How do you grip a surface that is crowded with negative charge? On this DUF952 domain-containing protein from Litorimonas, the site is a run of helix and loop thick with glutamates and aspartates, broken by a few aromatic rings and lysines. Those carboxylates are comfortable in water, and a binder has to offer them something at least as good.

The target sequence: MSEIKIAYKILTQAEWGEFIQEMEFEGTELDFEDGFIHMSAEDQVQETLHTHFTGGGTLVIVKLSLERPELDIKWEESRNGEKFPHAYSKLTMDDVLSYRKLLPDRNGRYVFEVN

The starting binder, a 126-residue nanobody: DVQLVESGGGLVQAGGSLRVSCAASGRFASRRDMGWFRQAPGKEREFVAAISSNGDEIYYADSVKGRFTISRDSAKNTVYLQMNSLKPEDTAVYYCAADGIRKYRPYGDESRYYYWGQGTQVTVSS

Modelled complex:
């Protein structure tokens, strides 16, 4: 199987705004405390949204290339023994493939659809 | 936008003391591990001392142990290096450094530190 080279980061609009302004991203508050940037593979995004983001406002889903070796990506076990992509370096805007806003539905839930 | 500003460098007689300071500002400033490195003319930059963000972990290069003390004031986001019993060999530009997300590197490893100050000159005369 091909090595997974795509991951997603879920940000608040404020966090995304700061990323754009600085052209680089050292992580959210939680990421900085943990010492790596938490990300999700495509098939992990929906559960991450439901587990950690219910009841929030508009989010930004950032699609990222994991190809740059300086990212120092490690796939490590997290919830339910499943491996998640962790970046042990800051992200740059060159790592960003695309982004989109995601609004909650009337029940405060988010639906992520791969296009 | 992280900024590191050193101050307190100068000229001092051998055997004397000097205290240099580094004020940190910007994102995560109070939560960064910080260190001092120095570079003498014609030499590679070398590790001097480091202190964790909460102050619980402190490391020194062998050449300065017992003479230099690193400390920090969390309220001011400022790190200090008290240099006692100074020798001419301590003459160098002293650089303040702050880490980023890459916290698994050893404290003495330059690649741990994302941000660097402009440096402050310390000159120890005989």
């Amino acid at each position: 199987m091909s090595e997974i080279k795509i991951a997603y980061k879920i940000l608040t609009q404020a966090e995304w705004g700061e990323f754009i302004q600085e052209m680089e991203f050292e992580g959210t508050e939680l990421d900085f405390e943990d010492g790596f940037i938490h990300m999700s593979a495509e098939d992990q995004v929906q559960e991450t949204l439901h587990t950690h983001f219910t009841g929030g406002g508009t989010l930004v889903i950032v699609k990222l290339s994991l190809e740059r070796p300086e990212l120092d990506i490690k796939w490590e076990e997290s919830r339910n023994g499943e491996k998640f992509p962790h970046a042990y370096s800051k992200l740059t805007m060159d790592d960003v493939l695309s982004y989109r806003k995601l609004l909650p539905d009337r029940n405060g839930r988010y639906v992520f659809e791969v296009n | 936008d992280v900024q590191l500003v050193e101050s307190g460098g100068g000229l001092v007689q051998a055997g004397g003391s000097l205290r240099v300071s580094c004020a940190a500002s910007g994102r995560f400033a109070s939560r960064r591990d910080m260190g001092w490195f120095r570079q003498a003319p014609g030499k590679e930059r070398e590790f001097v001392a480091a202190i964790s963000s909460n102050g619980d972990e402190i490391y020194y290069a062998d050449s300065v142990k017992g003479r230099f003390t690193i400390s920090r004031d969390s309220a001011k986001n400022t790190v200090y290096l008290q240099m006692n019993s100074l020798k001419p060999e301590d003459t160098a530009v002293y650089y303040c450094a702050a880490d980023g997300i890459r916290k698994y590197r050893p404290y003495g490893d330059e690649s741990r530190y994302y941000y660097w100050g402009q440096g402050t000159q310390v000159t120890v005369s005989s």

Residues are numbered sequentially along each chain, with no antibody scheme. Every structure and binding effect here is computed, and however plausible, none has been measured.

The nanobody meets the target through its CDR1 and CDR3 loops. Each mutant is built on, and compared with, the best design so far, the incumbent.

Does R27K make the nanobody bind better?

Prediction: No, binding stays about the same. In CDR1, Arg27 packs on target Glu18, forms a salt bridge with it and hydrogen-bonds to the backbone of target Gly27. Lysine keeps only the bridge, and binder Arg102 loses its hydrogen bond to target Ser89. The charge appears to be what counts, and the starting design stays.

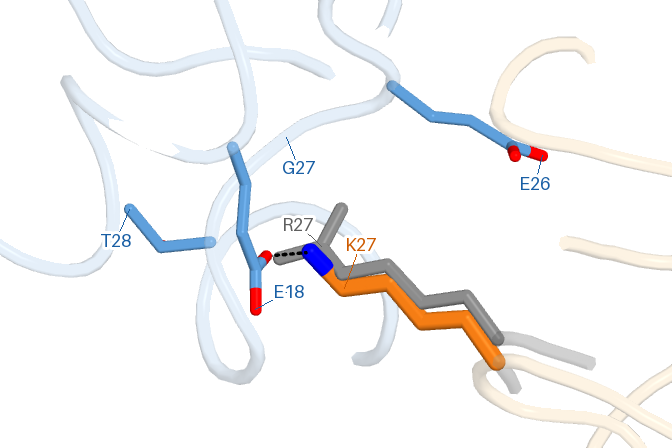
R27K beside target Glu18, Glu26, Gly27 and Thr28, with the old side chain gray, the new one orange and target residues blue. In every panel, a dashed line is a polar contact in that particular model; only those that persist from model to model count as bonds in the text.

Would binding be better or worse after R32Q/Y115D?

Prediction: Much worse, with no reliable pose. Both original residues hold target Glu26, CDR1's Arg32 by a salt bridge and CDR3's Tyr115 by a hydrogen bond and packing. Arg32 also rests on target Phe32. Removing a positive charge and adding a negative one beside a glutamate is a likely cause, though the two effects can't be separated.

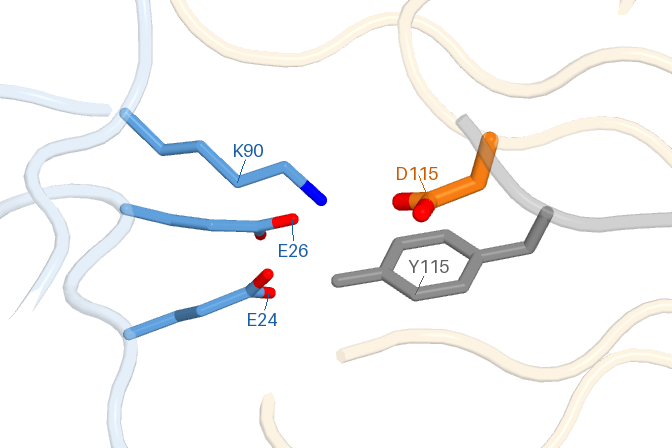
Y115D with target Glu24, Glu26 and Lys90.

If G100R/Y115K were the only change, would binding remain the same?

Prediction: No, it would fall sharply, and the model cannot settle on a complex. Extra positive charge sounds attractive here, but CDR3's Gly100 only grazes target Glu26 and Phe32, and there may be no room for an arginine. Tyr115's ring and hydroxyl go too, so either substitution could be responsible.

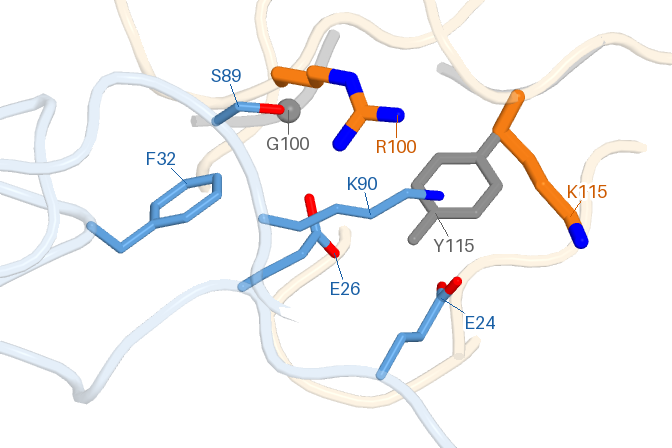
G100R/Y115K laid onto the earlier design's pose, with target Glu24, Glu26, Phe32, Ser89 and Lys90.

Does F28W/R32Y reduce affinity?

Prediction: Yes, severely, leaving no trustworthy pose. CDR1's Phe28 lies against target Glu29 and Phe32, where tryptophan would need more space. Tyrosine at binder position 32 cannot replace the salt bridge to target Glu26. Either could explain the loss.

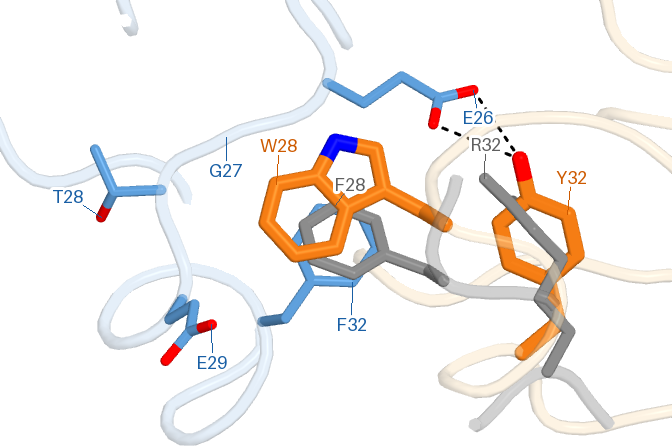
F28W/R32Y with target Glu26, Gly27, Thr28, Glu29 and Phe32.

Suppose we can only afford mutants that improve binding. Does F28R/R31K qualify?

Prediction: It doesn't; binding is roughly flat. Arg28 still packs on target Phe32, and adds a salt bridge to Glu29 and hydrogen bonds to the backbone of Glu26, Gly27 and Thr28. Nearby, Lys31 keeps Arg31's bridge to target Glu29 but gives up Glu33 and Phe32, and a few contacts shift elsewhere. Gains and losses may cancel, and the incumbent is unchanged.

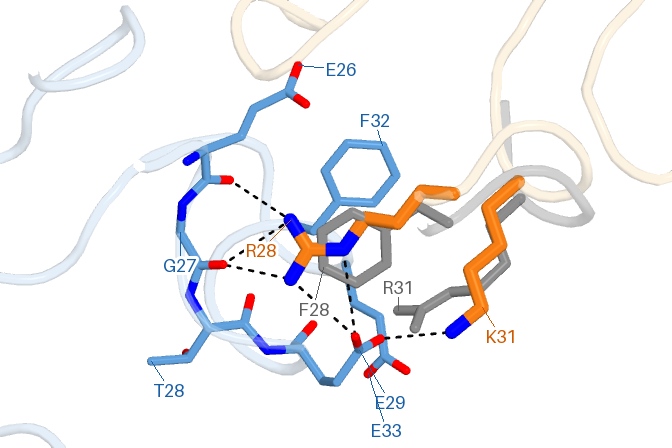
F28R/R31K with target Glu26, Gly27, Thr28, Glu29, Phe32 and Glu33.

Is D99R worth making?

Prediction: Probably, yes; binding improves. CDR3's Asp99 has no lasting contact with the target, whereas arginine reaches target Phe32. Its flat, positive guanidinium suits an aromatic ring, and the swap removes a negative charge near an acidic surface.

The rest of the loop adjusts. Binder Ile101 gains packing and a backbone hydrogen bond with target Glu26, and Arg102 trades target Ser89 for a salt bridge to Asp72. Binder Lys103 lets go of target Phe32, and Tyr104 of Asp72. This mutant becomes the incumbent.

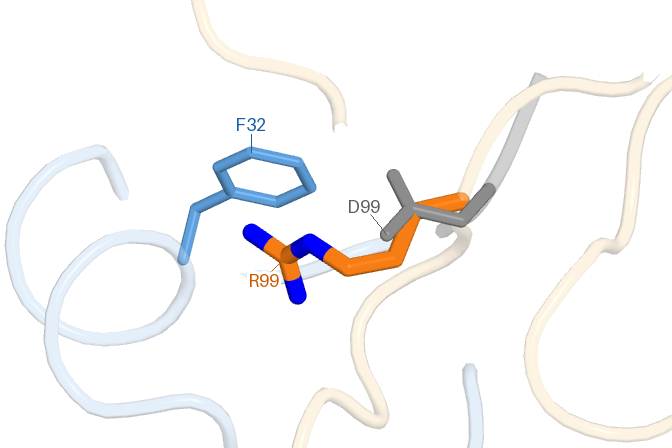
D99R with target Phe32.

Does R99K/I101Y improve binding?

Prediction: No, binding is far worse and no convincing pose emerges. Binder Ile101 nestles among target Glu26, Asp31, Phe32, Gly35, Phe36, Ile37 and Ser89, a spot that may be too snug for tyrosine. Lysine at 99 keeps the charge but lacks arginine's flat face for target Phe32. Neither is tested alone.

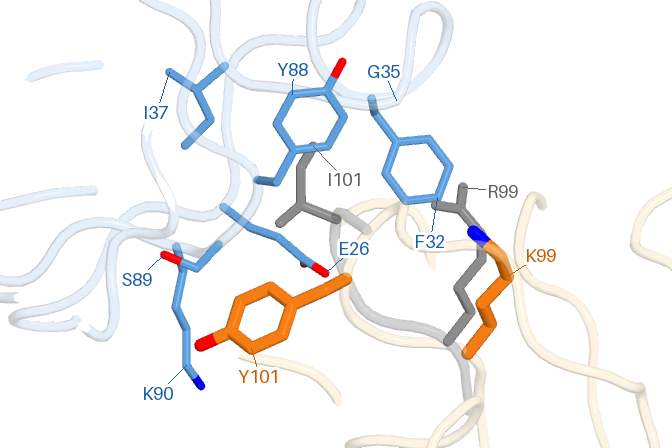
R99K/I101Y with target Glu26, Phe32, Gly35, Ile37, Tyr88, Ser89 and Lys90.

Would R27F leave binding better or worse?

Prediction: Far worse, without a dependable pose. Phenylalanine can supply neither the salt bridge to target Glu18 nor the hydrogen bond to the Gly27 backbone. Since lysine is tolerated here in the starting design, the missing charge is the likelier problem.

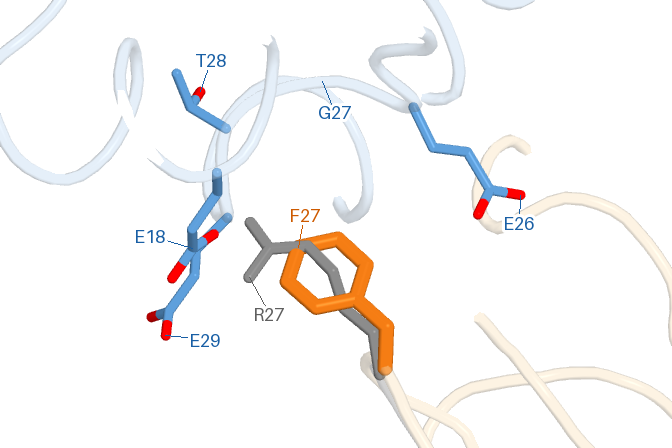
R27F laid onto the earlier design's pose, with target Glu18, Glu26, Gly27, Thr28 and Glu29.

With Y104W as the only difference, would binding hold steady?

Prediction: No, it would drop steeply, and the binder's placement becomes uncertain. In the incumbent, CDR3's Tyr104 hydrogen-bonds to the backbone of target Asp34. The larger indole may simply fit badly, though there are no new contacts to confirm that.

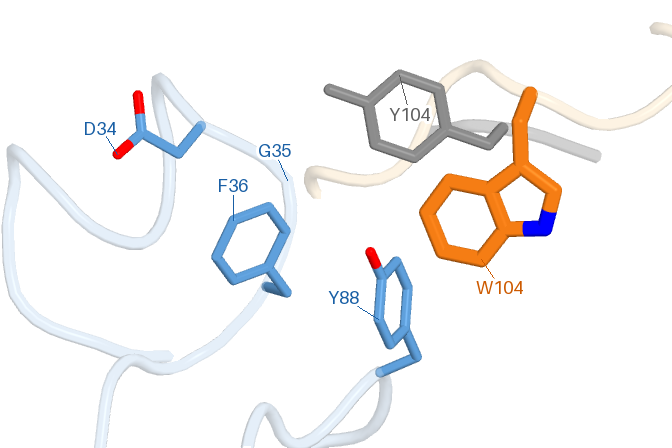
Y104W laid onto the earlier design's pose, with target Asp34, Gly35, Phe36 and Tyr88.

Does F28I cost affinity?

Prediction: Yes, a great deal, and the model finds no firm pose. Isoleucine is hydrophobic, but shorter and branched, and probably cannot cover target Glu29 and Phe32 as the ring does.

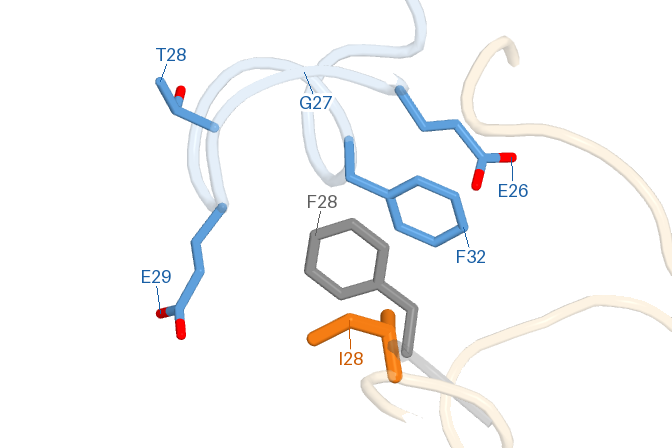
F28I laid onto the earlier design's pose, with target Glu26, Gly27, Thr28, Glu29 and Phe32.

If only gains in binding make the cut, does F28S?

Prediction: It doesn't; binding falls heavily, again with no credible pose. Serine is polar, but presumably too small to replace the packing on target Glu29 and Phe32. Together with isoleucine, it suggests that this position needs reach and a flat face.

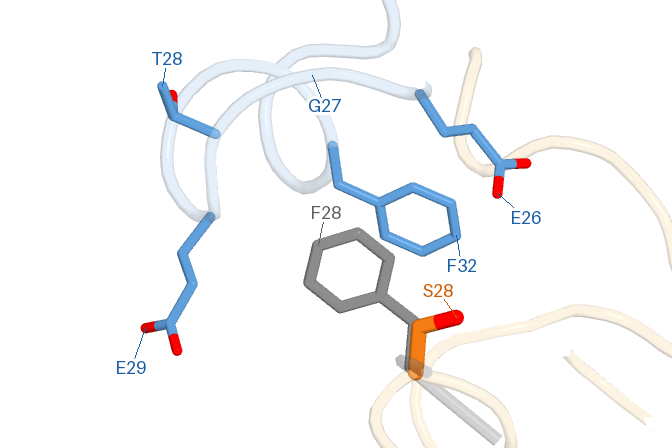
F28S laid onto the earlier design's pose, with target Glu26, Gly27, Thr28, Glu29 and Phe32.

Is R99Y worth a try?

Prediction: Probably not; binding falls a long way. Tyrosine still packs on target Phe32, but binder Ile101 loses that ring and its backbone hydrogen bond to target Glu26. Binder Tyr104 and Tyr114 regain target Asp72 and Glu26 respectively, without rescuing it. Touching Phe32 is apparently not enough, which points to arginine's charge.

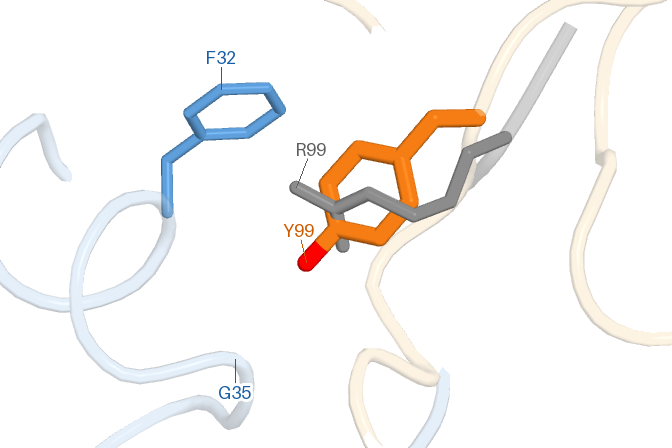
R99Y with target Phe32 and Gly35.

Does Y115F strengthen binding?

Prediction: No, it weakens it drastically, and no reliable pose remains. The only thing removed is the hydroxyl that hydrogen-bonds to target Glu26. A carboxylate partly shielded from water probably needs that donor.

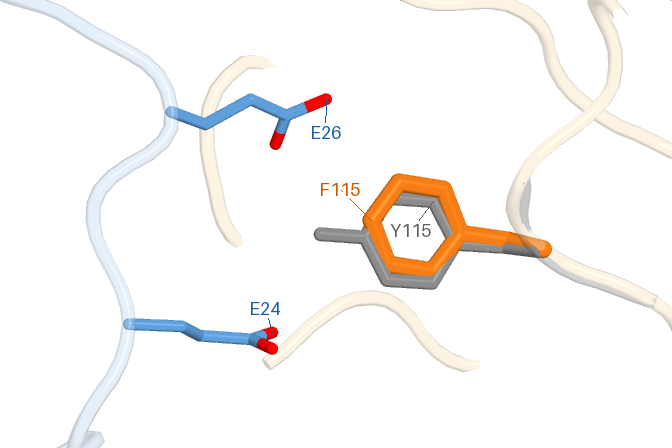
Y115F laid onto the earlier design's pose, with target Glu24 and Glu26.

Would binding be better or worse with F28R alone?

Prediction: Better. Phenylalanine only packs on target Glu29 and Phe32. Arginine keeps Phe32, forms a salt bridge with Glu29 and hydrogen-bonds to the backbone of Glu26, Gly27 and Thr28, so it seems to supply both shape and polar partners. Binder Arg27 loses its bond to target Gly27, while Ile101 picks up target Tyr88 and Tyr104 picks up Phe36.

The flat result for F28R/R31K may therefore reflect a cost of R31K, although that mutant also lacked Arg99. The incumbent now carries F28R/D99R.

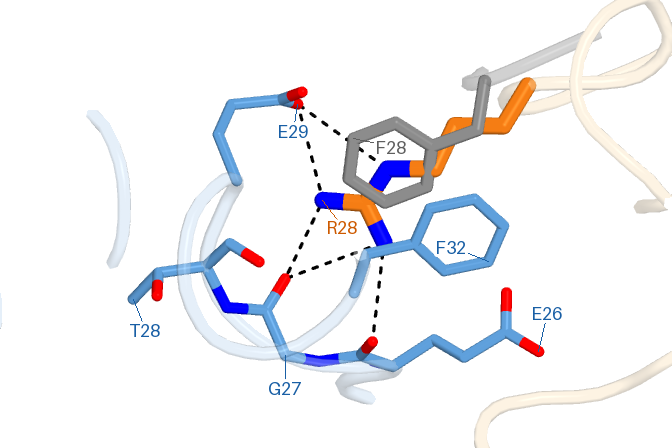
F28R with target Glu26, Gly27, Thr28, Glu29 and Phe32.

On this incumbent, would Y115F leave binding unchanged?

Prediction: No, it would decrease greatly. This time there is a pose to inspect, and the ring still packs on target Glu26. The hydrogen bond is the only contact lost, good evidence that the hydroxyl matters.

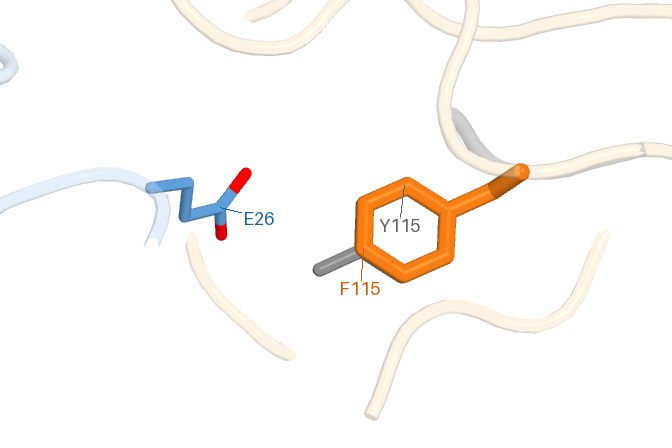
Y115F with target Glu26, the old binder laid onto the new pose.

Does Y104D/Y114A reduce affinity?

Prediction: No, it raises it substantially. Tyr104 sits against target Asp34 and Phe36, hydrogen-bonding to the Asp34 backbone. Aspartate instead forms a salt bridge with target Lys74 and packs on Tyr88, plausibly exploiting a positive spot on this acidic surface.

In the same loop, Ala114 gives up Tyr114's packing on target Lys90 and makes no steady contact. Binder Arg28 gains a salt bridge to target Glu26, while Ile101 loses its backbone bond there. The credit can't be divided between the substitutions, and both are kept.

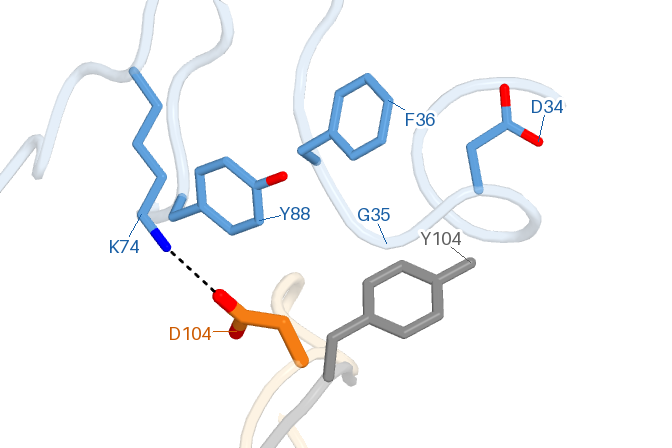
Y104D with target Asp34, Gly35, Phe36, Lys74 and Tyr88.

The best design overall is thus F28R/D99R/Y104D/Y114A, with a confidently modelled interface and predicted binding far above the start.

Its sequence: DVQLVESGGGLVQAGGSLRVSCAASGRRASRRDMGWFRQAPGKEREFVAAISSNGDEIYYADSVKGRFTISRDSAKNTVYLQMNSLKPEDTAVYYCAARGIRKDRPYGDESRYAYWGQGTQVTVSS

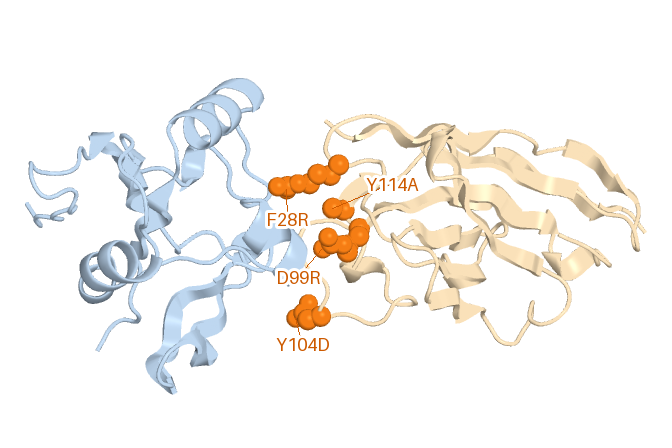
The whole final complex, with the target pale blue, the binder pale orange and side chains that differ from the start as orange spheres.

For this target, the predictions favor arginines that can meet carboxylates and an aromatic ring together. Binder Arg28, Arg31, Arg32 and Arg99 all gather on target Phe32, with those from CDR1 also pairing with Glu26 or Glu29. Position 27 wants a positive charge for target Glu18, and lysine seems to serve. Position 115 wants tyrosine, hydroxyl included, for target Glu26.

Ile101 provides the broadest packing, and it and Gly100 are safest left alone, though each was changed only in a pair. Further along CDR3, Arg102 and Arg105 pair with target Asp72, and aspartate at 104, accompanied by Ala114, answers target Lys74.

The predictions argue against phenylalanine at 27 or 115, isoleucine or serine at 28, tyrosine at 99 and tryptophan at 104. They also give no support to adding positive charge indiscriminately: each charge does best where it has a partner and room to reach it.